The target is NADH dehydrogenase [ubiquinone] 1 beta subcomplex subunit 7, from commelinids.

Target sequence: MAETEIEGVKLGSSKPMIATQEEMVENRVPIPYRDQCAHLLIPLNKCRVAEFYLPWKCENERHAYEKCEYELVMERMLQMQKIRELQAAKKKGTLPGSVLPAPANV

Starting minibinder sequence: NKELEKIFMAFIKKLEQFDEEDLDYLRENGMDEQAKEVEKLFNKFKKDLFDDYDKFIKKVEESENQ

Backbone model:
Amino acid sequence: MAETEIEGVKLGSSKPMIATQEEMVENRVPIPYRDQCAHLLIPLNKCRVAEFYLPWKCENERHAYEKCEYELVMERMLQMQKIRELQAAKKKGTLPGSVLPAPANV
Amino acid sequence: NKELEKIFMAFIKKLEQFDEEDLDYLRENGMDEQAKEVEKLFNKFKKDLFDDYDKFIKKVEESENQ
């Protein structure tokens, strides 16, 4: 699988995609929720339907899903902050590895 | 920091959709007092998440000011 990079920072999560495309289609997972946490969303939603959406039910499934999504967003925020820092260093000419001019190039 | 805030708020809005679905169910079924208590718990959890976000932003700002 091709990796996406910006400024040398690999995008995407260190978490694997566990839910298969078939599972997400069969369980009608909405497109924005088809991420590395979908394997936890599917049992959460099955529990919520079975328990009539009562919020004190399904606490374990909800916690596992919310923790997974929190970890994804924190990883993305750290990646974006690193990209910001690298882009800012390039504009100031302070990033040694990527801003040192090669004598043969420029 | 506006881009970081957008990422965090997208996550918060995803959680708020679940919270509102649960609260709507309780209110539609005449369980208004239970909905008030559950809403307090949901708001406390969100407050804890915002506190974590604020700590993250302070560390980012300290790093950028060095």

All structures and outcomes described here are computed predictions, and none has been measured experimentally.

Problem: A mutant of the starting binder combines Ile7→Leu in the first helix with Val60→Asp in the second. How does it fare?

Solution: Predicted binding is weaker, so the starting design remains the parent sequence. In the parent, Ile7 rests against the target's Arg76, Met77 and Met80, and Val60 against its Gln81. The mutant cannot be placed reliably on the target, so its contacts are unknown. Altered branching at position 7 or a new charge at 60 could disturb the packing.

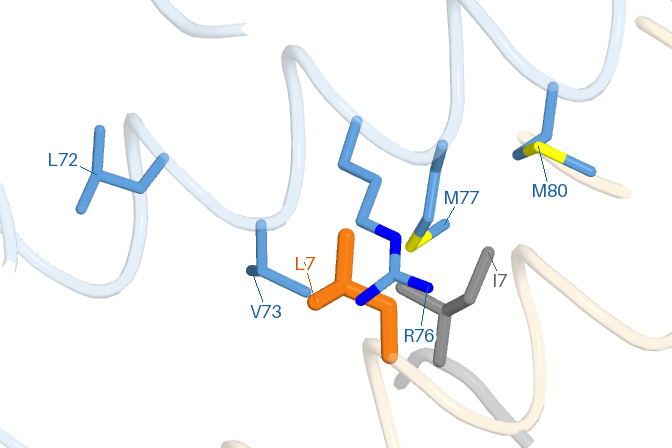
Ile7→Leu overlaid on the parent's pose, with the old side chain gray, the new one orange and target residues, including Arg76, Met77 and Met80, blue. These views use one predicted model apiece and draw its polar contacts as dashes; the description keeps to bonds found in a majority of the models.

Problem: What does Asn1→Asp do at the binder's N-terminus?

Solution: It leaves predicted binding about the same and is not kept. A hydrogen bond to target Arg84 becomes a salt bridge. At a chain end, probably mobile and exposed to water, a charged pair may be worth little more than a neutral one.

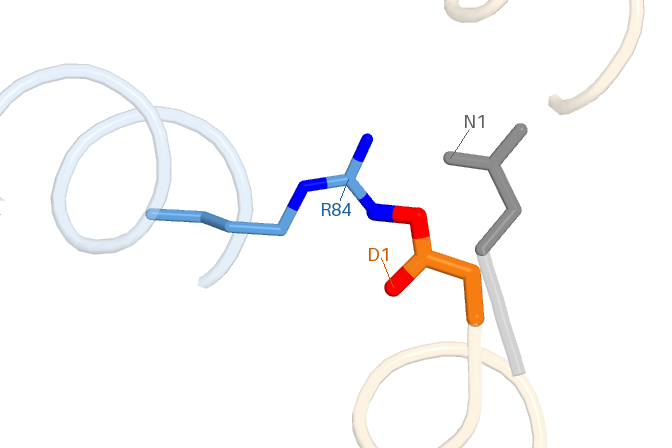
Asn1→Asp beside target Arg84.

Problem: What follows from Leu4→Glu and Glu21→Leu, both in the first helix?

Solution: The pair is predicted to impair binding, and the parent sequence stands. Leu4 originally lies against target Met77, while Glu21 forms a salt bridge with target Arg48. No dependable bound structure emerges for the mutant. Putting a carboxylate beside methionine and removing one beside arginine are both plausible costs, but their effects cannot be separated.

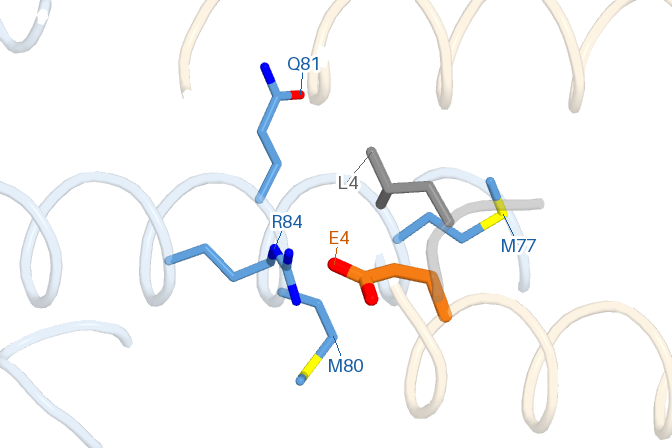
Leu4→Glu with target Met77, Met80, Gln81 and Arg84.

Problem: How does Leu4→Phe alone compare with the parent sequence?

Solution: Predicted binding is stronger, and this mutant becomes the parent sequence. Leucine reaches only target Met77, whereas phenylalanine also meets Met80, Gln81 and Arg84. The broad ring probably helps by covering two turns of the target helix, including the nonpolar stems of its polar side chains. Elsewhere, binder Val38 gains contact with target Trp56.

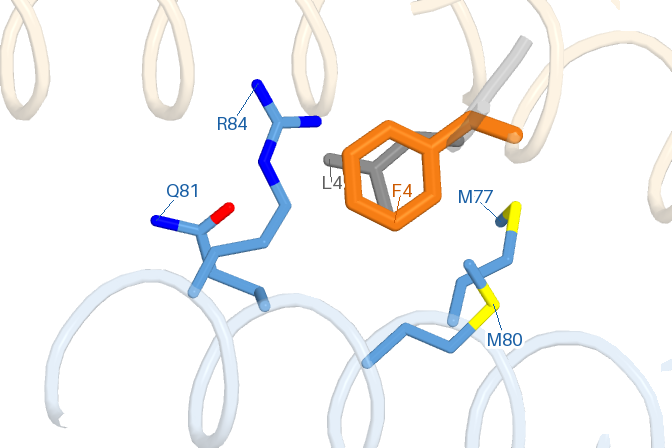
Leu4→Phe with target Met77, Met80, Gln81 and Arg84.

Problem: What happens when Phe4→Ile is paired with Phe42→Leu in the second helix?

Solution: These substitutions are predicted to impair binding and are dropped. Ile4 retains the target's Met77, Met80 and Gln81 but misses Arg84, and Leu42 gives up the contact Phe42 makes with target Pro55. Binder Ile7 also loses target Met80. Both replacements are smaller than the rings they displace, so reduced reach at either site could be responsible.

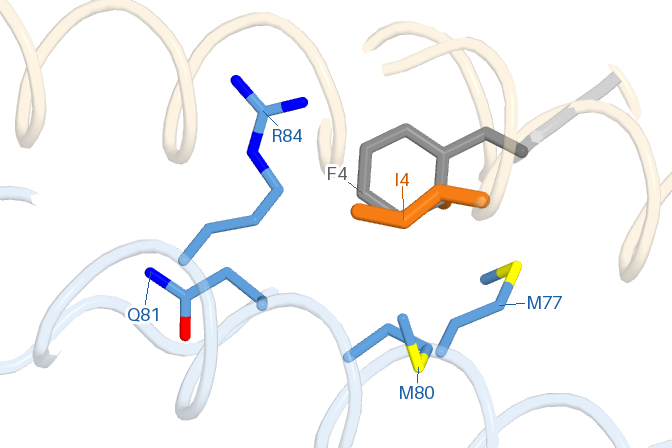
Phe4→Ile with target Met77, Met80, Gln81 and Arg84.

Problem: A mutant carries Asn1→Gly at the N-terminus and Phe56→Ala in the second helix. What is the result?

Solution: Predicted binding is far weaker, and neither substitution is kept. In the parent sequence, Asn1 hydrogen-bonds to target Arg84 and Phe56 sits against target Met77 and Leu78. The mutant's placement is too uncertain to read contacts from. Stripping a large ring from a hydrophobic patch seems the likelier cause, although neither substitution is tested alone.

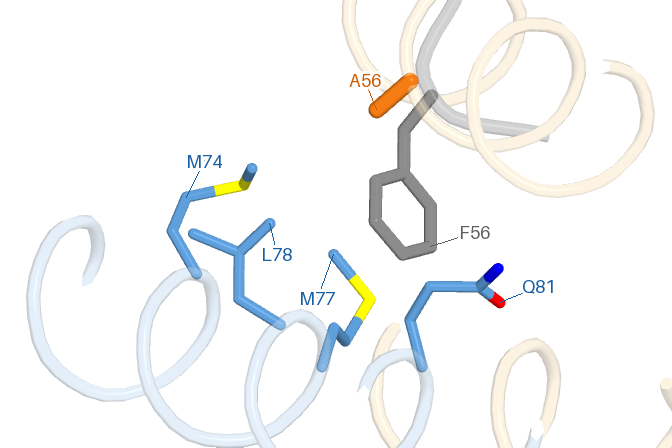
Phe56→Ala overlaid on the parent's pose, with target Met74, Met77, Leu78 and Gln81.

Problem: What is the effect of the adjacent first-helix substitutions Gln17→Arg and Phe18→Leu?

Solution: Together they are predicted to improve binding greatly, and both enter the parent sequence. Position 17 touches target Tyr33 before and after. Phe18 contacts the target's Leu41, Leu44, Arg48 and Tyr65; Leu18 keeps Arg48 and Tyr65 and adds a hydrogen bond from its backbone to Arg48. A smaller hydrophobic side chain may let the main chain settle nearer that arginine, though Arg17 could also contribute.

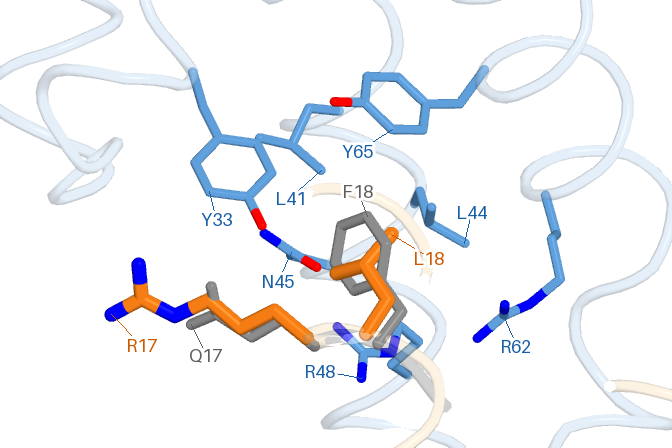
Gln17→Arg and Phe18→Leu among target residues including Tyr33, Leu41, Arg48 and Tyr65.

Problem: How do Leu18→Pro and Glu21→Asp affect the same stretch of the binder?

Solution: Predicted binding is weaker, so Leu18 and Glu21 stay. Pro18 preserves the backbone hydrogen bond to target Arg48 but leans on target Tyr33 instead of Arg48 and Tyr65. Asp21, a carbon shorter than glutamate, loses the salt bridge to Arg48. Other contacts rearrange too, with binder Phe42 leaving target Pro55 and Arg62. The shorter acid, proline's tendency to distort helices, or both may account for the decline.

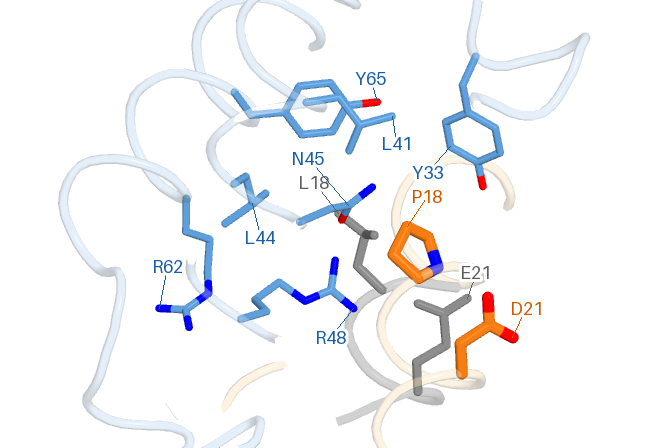
Leu18→Pro and Glu21→Asp near target Tyr33, Arg48 and Tyr65.

Problem: What comes of Asp19→Gln in the first helix plus Ser63→Lys near the end of the second?

Solution: Predicted binding is essentially unchanged, and the parent sequence is retained. Asp19 forms a salt bridge with target Arg62 but also lies near the negative target Glu66. Gln19 has no lasting contact, so the lost attraction and relieved repulsion may cancel. Ser63 only grazes target Glu85, and Lys63 merely brushes the target's Gln81, Glu85 and Val99.

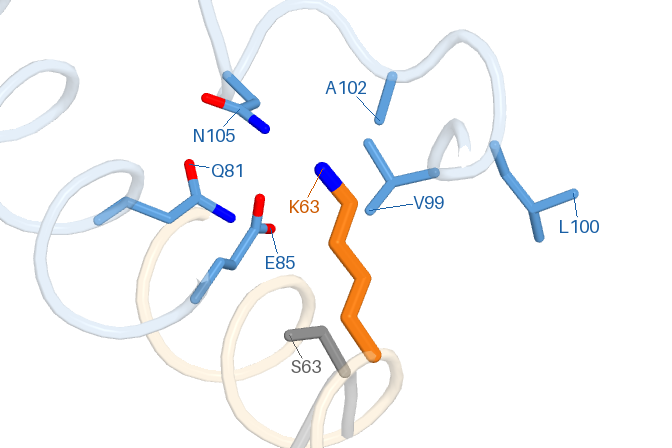
Ser63→Lys with target residues including Gln81, Glu85 and Val99.

Problem: How does the binder respond to Gln34→Pro, early in its second helix?

Solution: There is no clear change in predicted binding, and the substitution is set aside. Gln34 touches target Trp56, whereas Pro34 makes no consistent contact. This suggests that the glutamine contact contributes little, and proline is often tolerated in a helix's first turn.

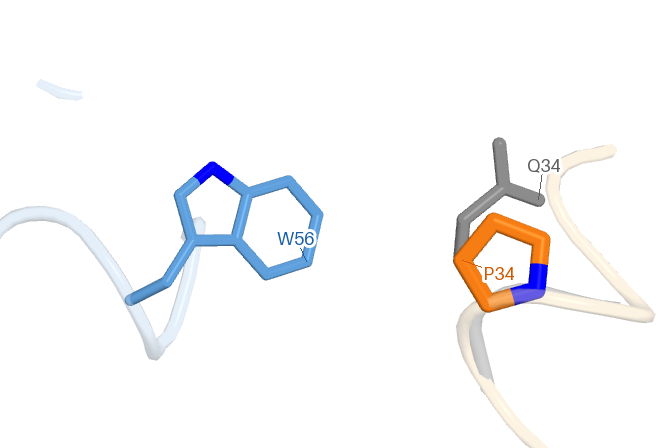
Gln34→Pro beside target Trp56.

Problem: What does Tyr25→Trp do in the first helix?

Solution: Predicted binding stays about level, so tyrosine remains. Both rings lie against target Phe52 and Tyr53, and tryptophan extends to target Leu54. Binder Glu21 gains target Tyr53, but Ile7 loses target Met77 and Gln34 loses target Trp56. Either aromatic residue appears to suit this loop, with gains and losses perhaps offsetting each other.

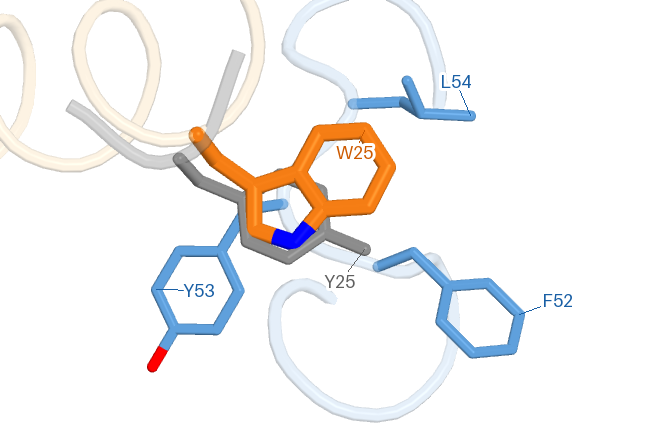
Tyr25→Trp with target Phe52, Tyr53 and Leu54.

Problem: Asp22→Gln replaces a first-helix acid with a longer, neutral amide. What is the outcome?

Solution: The substitution is predicted to improve binding and joins the parent sequence. Asp22 forms salt bridges with target Arg48 and Arg62. Gln22 instead rests against target Tyr53 and hydrogen-bonds to its backbone, while some second-helix contacts with target Pro55 and Trp56 disappear. An amide costs less than a carboxylate to remove from water, which may explain how this arrangement outweighs the salt bridges.

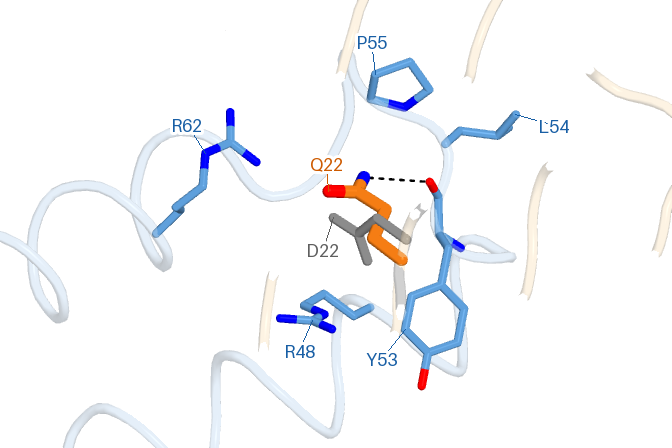
Asp22→Gln with target residues including Arg48, Tyr53 and Arg62.

Problem: What happens when Gln34→Pro is now combined with Val38→Ala, one helical turn away?

Solution: Predicted binding is stronger, and both substitutions are carried forward. Gln34 touches target Pro55 in this parent, whereas Pro34 meets target Leu54 and Trp56. Ala38 keeps valine's contact with Pro55. Binder Leu26 and Glu37 gain target Tyr53 and Pro55 respectively, though Leu18 loses its packing against target Arg48. Compact side chains may let the target loop nestle closer. Since proline alone makes no difference in the earlier parent, the gain may come from Ala38 or depend on the combination, possibly including Gln22.

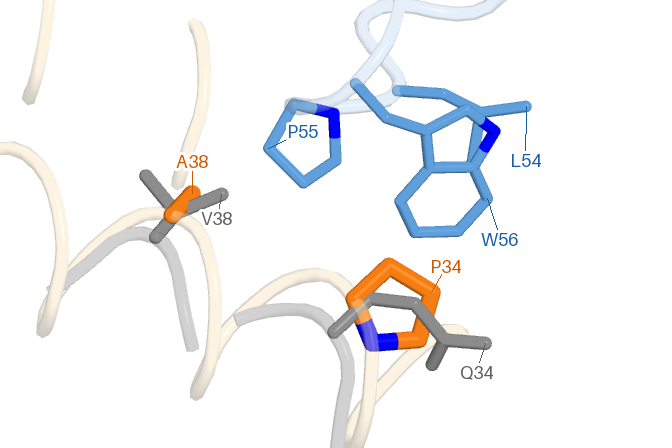
Gln34→Pro and Val38→Ala with target Leu54, Pro55 and Trp56.

Problem: How does a mutant with Glu21→Arg and Pro34→Tyr, one in each helix, perform?

Solution: Its predicted binding is much like that of the parent sequence, which is kept. Arg21 forfeits the salt bridge to target Arg48 and only skims target Asn45 and Tyr53. Tyr34 holds target Leu54 and Trp56 and adds Pro55, which binder Glu37 releases. Extra packing might compensate for the lost charge pair, or neither may matter much.

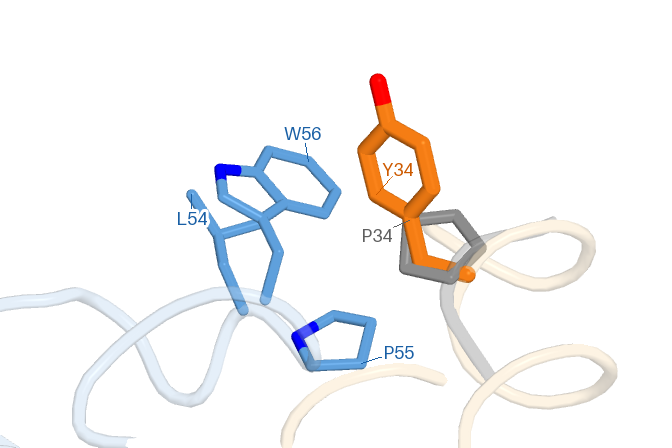
Pro34→Tyr with target Leu54, Pro55 and Trp56.

Problem: What results from Tyr25→Leu and Leu26→Ile, late in the first helix?

Solution: The pair is predicted to impair binding severely and is discarded. Leu25 retains target Tyr53 but loses Phe52, while Ile26 keeps target Tyr53 and adds Pro55. Binder Leu18 and Glu21 lose their polar links to target Arg48, and Gln22 trades its packing against target Tyr53 for a hydrogen bond to Arg48. Removing the aromatic ring, or adding a beta-branched neighbor, may shift this whole segment.

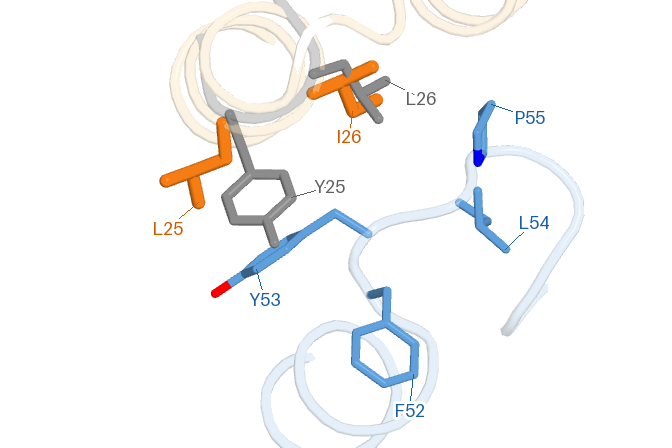
Tyr25→Leu and Leu26→Ile with target Phe52, Tyr53, Leu54 and Pro55.

Problem: What is the effect of Asn1→Met at the N-terminus?

Solution: Predicted binding hardly moves, and asparagine stays. Methionine gives up the hydrogen bond to target Arg84 for a glancing contact, and binder Phe56 loses target Leu78. As with aspartate here, the terminal interaction appears to count for little.

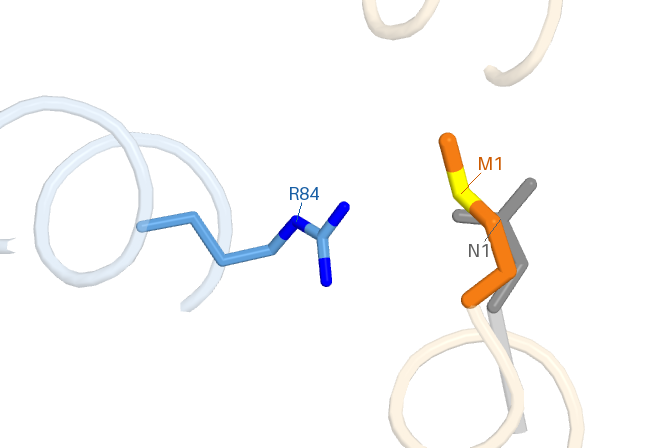
Asn1→Met beside target Arg84.

The best design overall carries Leu4→Phe, Gln17→Arg, Phe18→Leu, Asp22→Gln, Gln34→Pro and Val38→Ala. Its predicted binding is far stronger than the starting design's, and its interface is modelled with confidence.

Final sequence: NKEFEKIFMAFIKKLERLDEEQLDYLRENGMDEPAKEAEKLFNKFKKDLFDDYDKFIKKVEESENQ

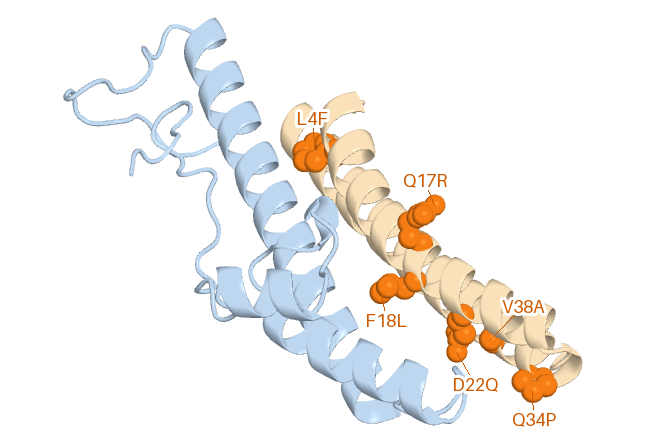
The final complex, with the target pale blue, the binder pale orange and side chains that differ from the start as orange spheres.

The predictions favor hydrophobic coverage of the target helix running from Glu66 to Arg84. Binder Phe4, Ile7, Phe8, Tyr53 and Phe56 gather around target Met77, while binder Phe11, Phe45 and Leu49 cover the stretch around target Tyr70. At position 4, an aromatic ring does better than leucine.

Near target Arg48, they favor Leu18, introduced alongside Arg17, with its backbone hydrogen-bonded to the target arginine. Binder Glu21 adds a salt bridge, although one mutant loses it without a net penalty. The target loop from Phe52 to Trp56 is best served by a neutral glutamine at binder position 22, an aromatic residue at 25, and the compact pairing of Pro34 with Ala38, though position 34 also appears to accept tyrosine.

Binder positions 1, 19 and 63 seem tolerant. The changes to avoid, all inferred from paired substitutions, are shrinking the rings at 4, 25, 42 or 56, placing acids at 4 or 60, and putting proline at 18. Overall, the predictions favor close packing and backbone hydrogen bonds over simply accumulating salt bridges.